Mutating a minibinder against bacterial elongation factor P

The target is bacterial elongation factor P: MELSDLKKIGLIIKLDNKPFQILEFSHERTAQRQATVKTKLKNLITGQVLEKTFSSSDKIEEAEIKKEKTSFLYQKGDEYYFLNQENFEQFPLKKEILKEKTNFLKEGLESVILFFENQPLDLELPKKVDLKVISAPPAVRGDSANVPTKIVTLETGLELKAPIFIKTGDLVRVNTETGEYVERVLK

The starting binder is: DESPATKYLKSLLRRLIKDGIIDRRKARRIYRKNRRVLRKNPNYHGKELKRVMKKILKIVLKVMKQ

Computed backbone of the complex, before any changes:
Amino acid sequence: MELSDLKKIGLIIKLDNKPFQILEFSHERTAQRQATVKTKLKNLITGQVLEKTFSSSDKIEEAEIKKEKTSFLYQKGDEYYFLNQENFEQFPLKKEILKEKTNFLKEGLESVILFFENQPLDLELPKKVDLKVISAPPAVRGDSANVPTKIVTLETGLELKAPIFIKTGDLVRVNTETGEYVERVLK
Amino acid sequence: DESPATKYLKSLLRRLIKDGIIDRRKARRIYRKNRRVLRKNPNYHGKELKRVMKKILKIVLKVMKQ
């Protein structure tokens, strides 16, 4: 690919057989007037960020990224089982890959998995997910009665601040990027 | 000689039982609720098979939550 193709935030390139995402770029010139592109890159496997400058003499390869639609099925231990919606094969992802995203995985949730070649990199969740409250403390007299929010526990185990009117059995909408309460979902 | 949709459903139910997610009684209920879909379209392939498998999955997930 050409040097000018690197001028795209979010582009994923292959360096040393690893996927790197362009976070930032700038056009630069050397003392010898050679055009270069300075980039800030994120290693999508390790999460490390580095800077690298490319010139027209560099061989640059775009990373092969596949996106596949999935449905979450169930958890067993630290493995979370998904169904590929195109070929209907079942496959696990480990909690190590999913990390905090497990807080939003309810049975049947549709999401997108990203692969670099045959290696899973990440799971793209919907921006908002509706989750059932399984535990909400009651209002108590005194100092707690004057607080506008309380901590509730959702069906996935996620704990978050919600308005005091939220009760067990309610369905709440949660932002999957922030982990925060958005609204109560009315039946 | 089972259809692909029937093989898929049986494979999914077997895994769910093995992993303790459902018991055999619930598995039989899930299979029964899918019986009409499985009978009506025995020669599925391509887009039609995908549509049927999505319907089967929806029923499986619904009964799992009960």

All structures and outcomes here are computed, with prediction rather than an assay deciding each comparison.

Round 1. L57G is predicted to hurt binding severely. In the starting design, Leu57 on the binder's third helix rests against the target's Leu83. With glycine there, the binder can no longer be placed on the target with confidence. Glycine removes the hydrophobic side chain and also tends to destabilize helices, and either effect could explain the loss. The starting design remains the running best.

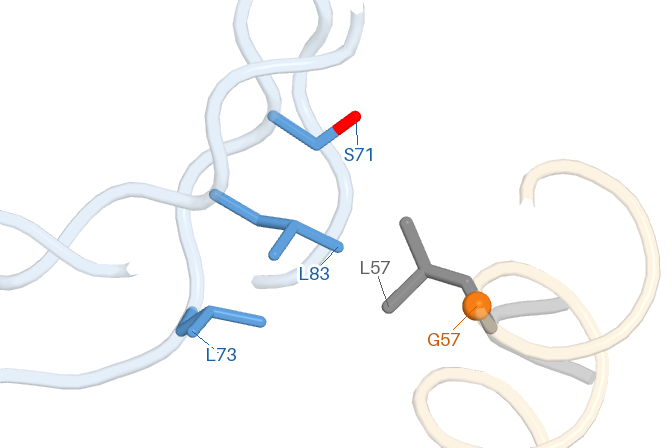
The L57G site, with the old residue in gray, the new one in orange, and the target's Ser71, Leu73 and Leu83 in blue. Only one of the repeated predictions is pictured each time, with dashes for its possible hydrogen bonds; the text goes by what most predictions agree on, which may be fewer bonds.

Round 2. Between the running best and the L16M/K50M variant, the better predicted binder is the running best. On the first helix, Met16 lies against the target's Tyr74 as leucine does. On the third, Met50 still meets the target's Phe88 but loses lysine's salt bridge to Glu86. A new backbone hydrogen bond links the binder's Asp19 with the target's Lys76. The missing charge pair is a plausible cause of the decline, though neither mutation is tested alone. Both are dropped.

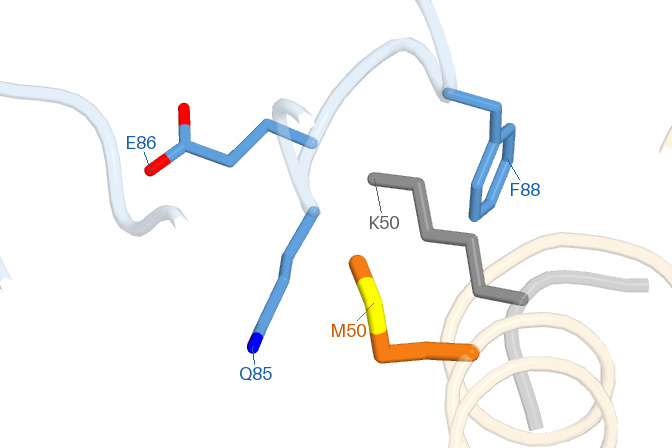
The K50M mutation beside the target's Gln85, Glu86 and Phe88.

Round 3. If D1Q is made, binding is expected to be comparable. The binder's first residue sits in a loop and makes no lasting contact with the target as either aspartate or glutamine, so its charge appears to matter little. The running best keeps Asp1.

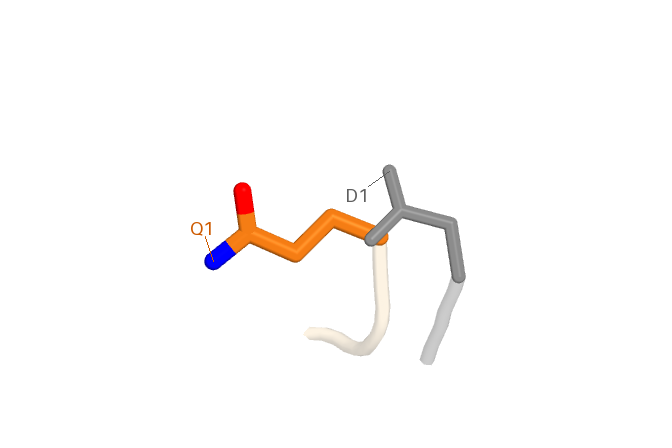
The D1Q mutation, with no target residue near enough to draw.

Round 4. D19L renders the binder far weaker in the prediction. Asp19, on the first helix, lies against the target's Tyr74 and Lys76, forming a hydrogen bond with the tyrosine and a salt bridge with the lysine. Leucine has a similar branched shape but its side chain can form neither bond, and no reliable bound arrangement emerges. This patch seems to call for a polar, negatively charged partner, and Asp19 stays.

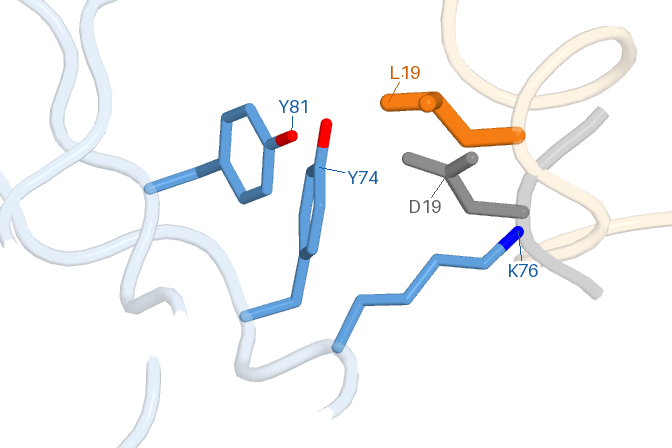
The D19L mutation with the target's Tyr74, Lys76 and Tyr81.

Round 5. S11Q/L61A appears to do great harm to computed binding. Ser11, on the first helix, only grazes the target's Gln90, whereas Leu61, on the third, sits against the target's Leu73 and Gly108. The variant's position on the target is uncertain. Trimming leucine to alanine plausibly removes useful hydrophobic contact, but a contribution from Gln11 cannot be excluded. Neither mutation is kept.

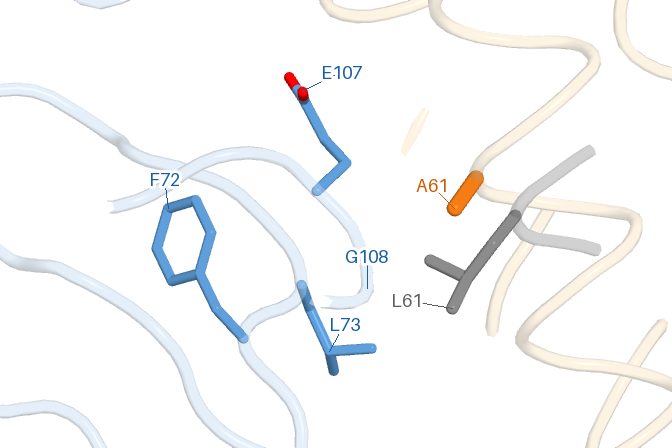
The L61A mutation with the target's Phe72, Leu73, Glu107 and Gly108.

Round 6. Under L12I, predicted binding is worse. Leu12, on the first helix, brushes the target's Leu73 and Gln90, while isoleucine brushes only Gln90. Elsewhere, the binder's Arg15 gains contact with the target's Tyr81, and the binder's Leu61 loses contact with Gly108. Isoleucine branches closer to the backbone and suits a helix less well, so it may shift how the binder settles on the target. Leu12 is retained.

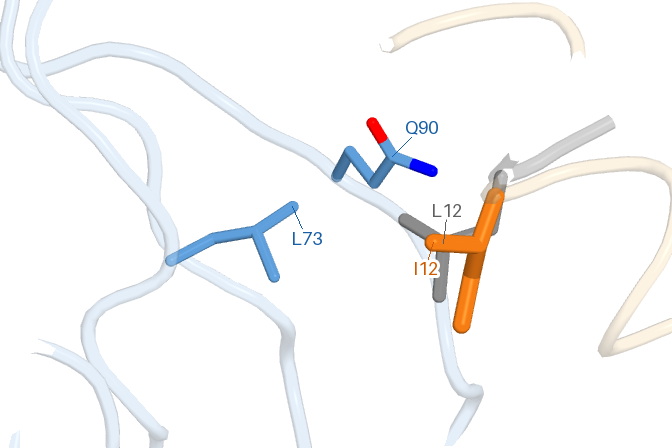
The L12I mutation near the target's Leu73 and Gln90.

Round 7. L12I/M53F is predicted to hurt binding badly. Met53, on the third helix, normally leans on the target's Phe88, and the variant yields no trustworthy complex. Since L12I alone costs less, M53F appears to add damage, at least in this combination. A rigid ring may not fit where flexible methionine does, even beside an aromatic partner. The running best is unchanged.

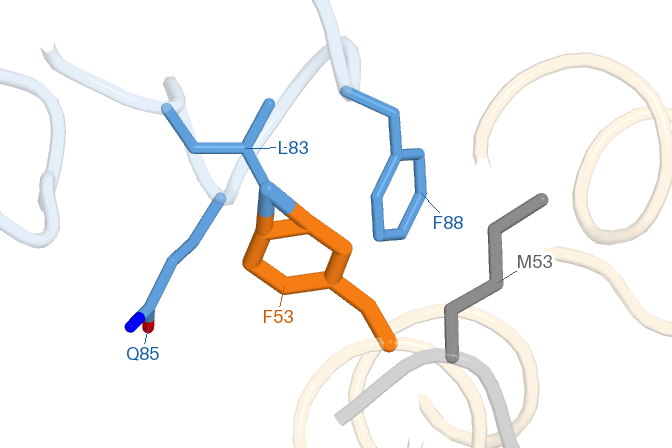
The M53F mutation with the target's Leu83, Gln85 and Phe88.

Round 8. Of the running best and the L61F variant, the better modelled binder is the variant. Phenylalanine keeps this third-helix position in touch with the target's Leu73 and Gly108 and also reaches Glu107. The binder's Leu12 now settles against Leu73, and its Leu49 against the target's Phe88. A broad ring probably covers more of the surface left open by a glycine, which has no side chain. L61F is carried forward.

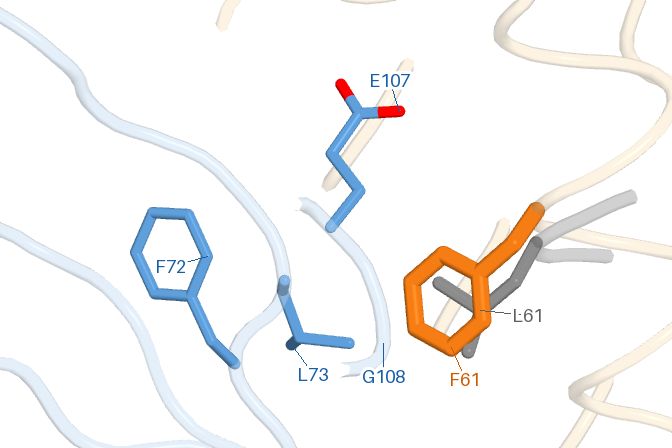
The L61F mutation beside the target's Phe72, Leu73, Glu107 and Gly108.

Round 9. If S11R is made, computed binding stays about the same. In the running best, Ser11 on the first helix now forms a hydrogen bond with the target's Gln90, which arginine merely skims. Losing the bond has no evident cost, suggesting that it contributes little. Ser11 stays in place.

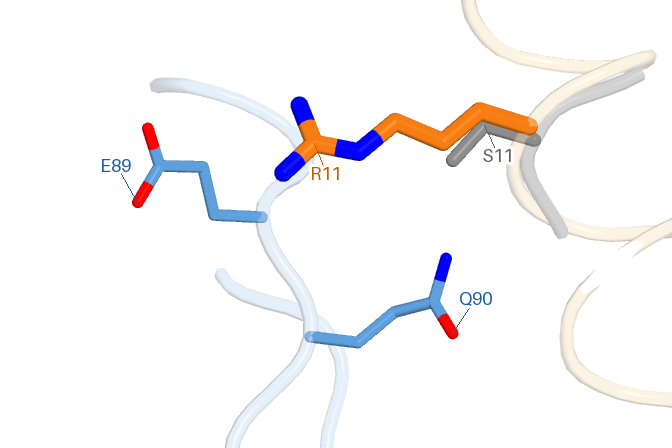
The S11R mutation near the target's Glu89 and Gln90.

Round 10. R15Q makes the design a stronger predicted binder. Arg15, on the first helix, lies along the target's Tyr74, Tyr81 and Gln90 and hydrogen-bonds to Gln90. Glutamine gives up that packing but hydrogen-bonds to both Tyr74 and Gln90. Its shorter side chain, able to donate and accept hydrogen bonds, may match these partners better. Elsewhere, the binder's Tyr8 gains a hydrogen bond to the backbone of the target's Phe88, and the binder's Leu57 gains contact with Phe88 as Leu49 loses it. The binder's Lys65 also comes near the target's similarly charged Lys106. R15Q joins the running best.

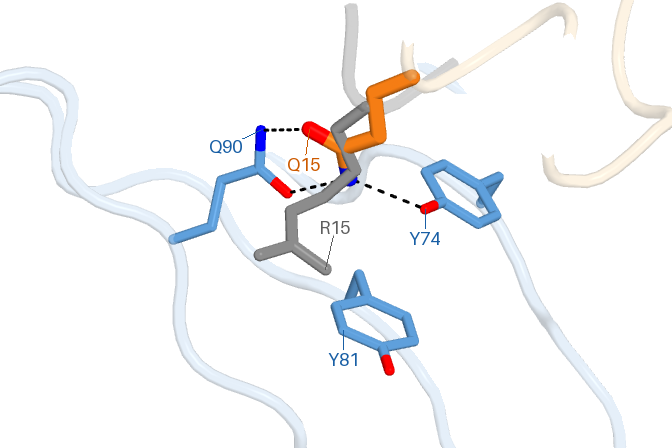
The R15Q mutation with the target's Tyr74, Tyr81 and Gln90.

Round 11. I21Y/K50L looks very damaging to predicted binding. Ile21, in a binder loop, touches the target's Tyr74, while Lys50 on the third helix pairs with the target's Glu86 and rests on Phe88. The variant has no dependable placement. Tyrosine may crowd the loop contact, and leucine cannot form the salt bridge, but their shares of the loss cannot be separated. Both are discarded.

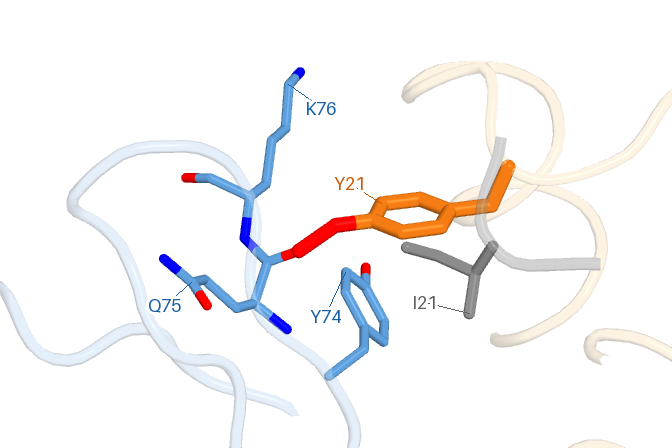
The I21Y mutation beside the target's Tyr74, Gln75 and Lys76.

Round 12. Under N43H, modelled binding is essentially unaffected. Position 43 lies in a binder loop where neither asparagine nor histidine consistently meets the target, which fits the lack of effect. The running best keeps Asn43.

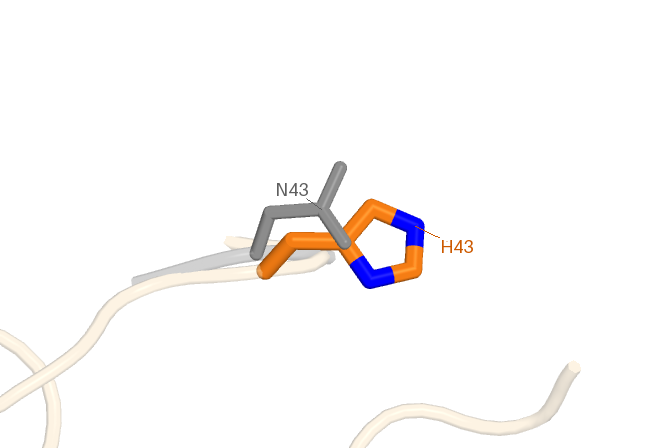
The N43H mutation, with no target residue close enough to show.

Round 13. Y8F is expected to hurt binding. The mutation removes only the hydroxyl from Tyr8 on the first helix, and with it goes the hydrogen bond to the backbone of the target's Phe88. The ring still meets Phe88 and also touches Leu83. However, the binder's Leu12 and Leu57 lose contact with the target's Leu73 and Phe88 respectively, and its Lys65 is no longer close to Lys106. The hydroxyl may therefore help to seat the wider interface. Tyr8 is kept.

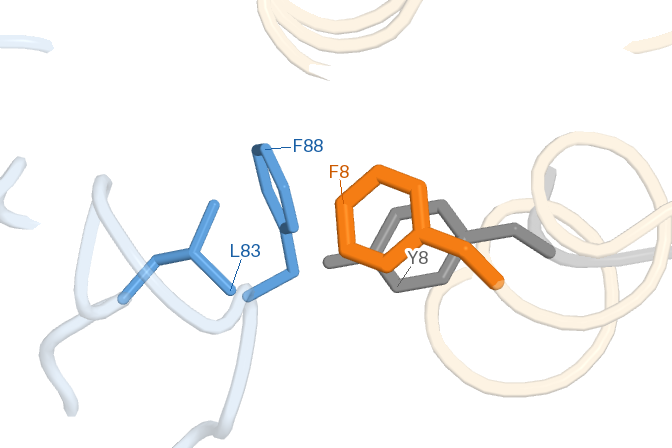
The Y8F mutation with the target's Leu83 and Phe88.

Round 14. Between the running best and the H45R variant, neither is clearly the better predicted binder. This loop position of the binder has no persistent contact with the target before or after, so the added positive charge seems to find no partner there. The mutation is not carried forward.

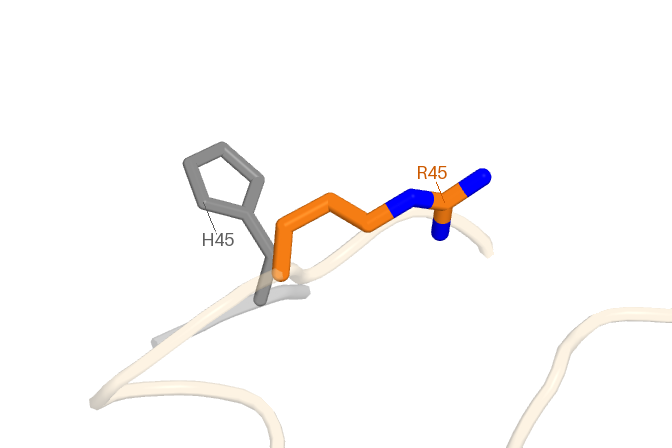
The H45R mutation, with no target residue within drawing range.

Round 15. If N34T/K65R is made, binding is predicted to be better. Position 34, on the second helix, has no regular target contact in either form. On the third helix, Arg65 lies against the target's Glu107 and near its positive Lys106, as lysine does, but lacks lysine's hydrogen bond to the Glu107 backbone. The binder's Met64 gains contact with the target's Leu73, which may help. The contacts do not clearly explain the gain, and neither mutation can be credited alone. Both enter the running best.

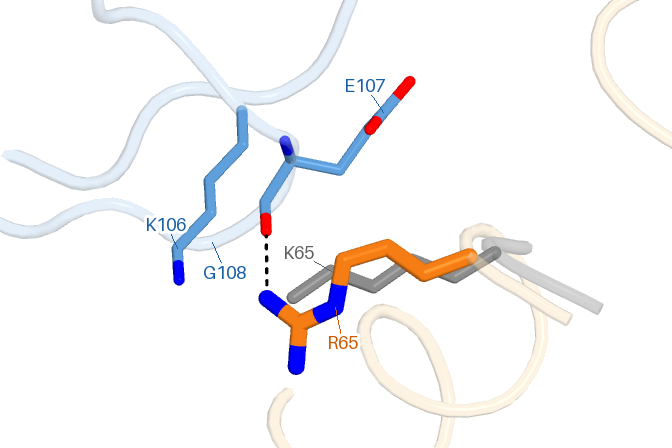
The K65R mutation beside the target's Lys106, Glu107 and Gly108.

Round 16. K50R leaves the binder neither more nor less potent in the prediction. Arginine at this third-helix position preserves both the salt bridge to the target's Glu86 and the contact with Phe88. Either long, positively charged side chain seems to serve, and the running best keeps Lys50.

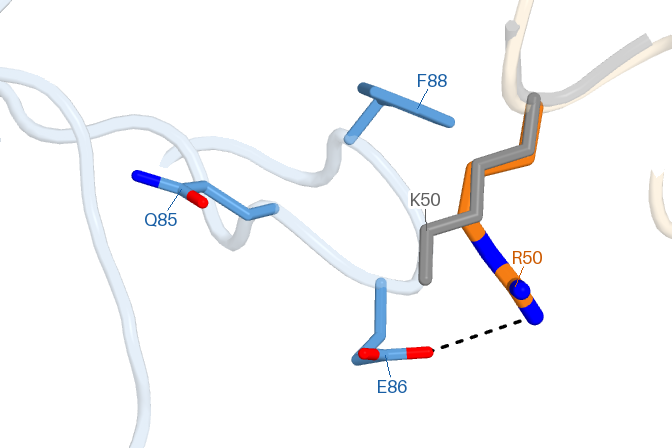
The K50R mutation with the target's Gln85, Glu86 and Phe88.

Round 17. Under M64F, computed binding is worse. Methionine and phenylalanine at this third-helix position both lie against the target's Leu73 and Glu107, so the contacts alone do not explain the decline. The flexible methionine may simply adapt better to the available space. Met64 is retained.

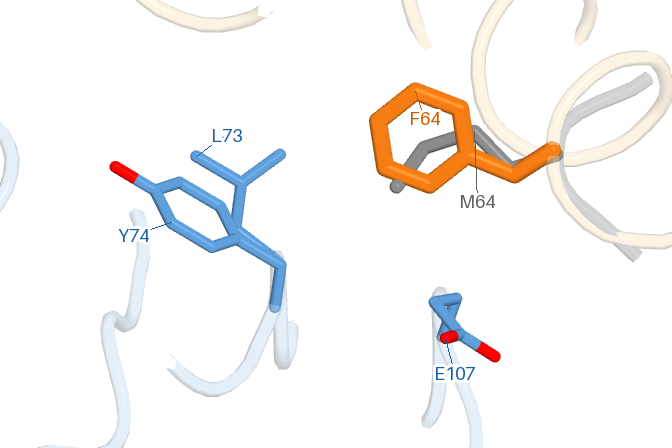
The M64F mutation near the target's Leu73, Tyr74 and Glu107.

The best design overall carries R15Q/N34T/L61F/K65R. It has a confidently modelled interface and is predicted to bind far better than the starting design.

Its sequence is: DESPATKYLKSLLRQLIKDGIIDRRKARRIYRKTRRVLRKNPNYHGKELKRVMKKILKIVFKVMRQ

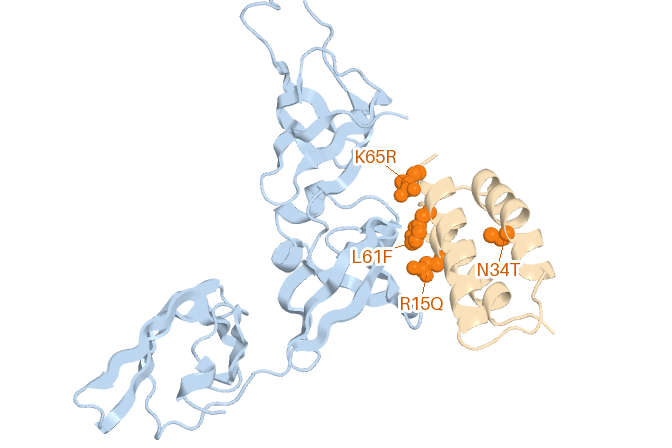
The whole final complex, with the target in pale blue, the binder in pale orange, and the side chains that differ from the start as orange spheres.

The predictions favor a binder that lays its first and third helices against the target's strands, combining hydrophobic packing with well-placed polar groups. On the third helix, they favor Met53 against the target's Phe88, Leu57 against Leu83 and Phe88, and Met64 against Leu73 and Glu107. An aromatic ring suits binder position 61, where it covers the target's Ser71, Leu73, Glu107 and Gly108. The binder's Leu12 adds contact with Leu73, its Lys54 with Phe88, and its Leu16 and Ile21 with the target's Tyr74.

Among the binder's polar residues, the predictions favor Tyr8, whose hydroxyl reaches the target's backbone at Phe88, Gln15, which bridges Tyr74 and Gln90, and Asp19, which engages Tyr74 and Lys76. Either lysine or arginine at binder position 50 pairs with the target's Glu86. The binder's Arg65, beside Glu107, is supported only in combination with Thr34.

The predictions disfavor glycine at binder position 57, leucine at 19, isoleucine at 12 and loss of the hydroxyl at 8. Variants that shrink position 61, enlarge 21 or neutralize 50 also fare poorly, although each carries another mutation. Extra bulk needs the appropriate site: phenylalanine helps predicted binding at 61, but hurts at 64 and apparently at 53. The substitutions tried at position 11 and at loop positions 1, 43 and 45 make little predicted difference.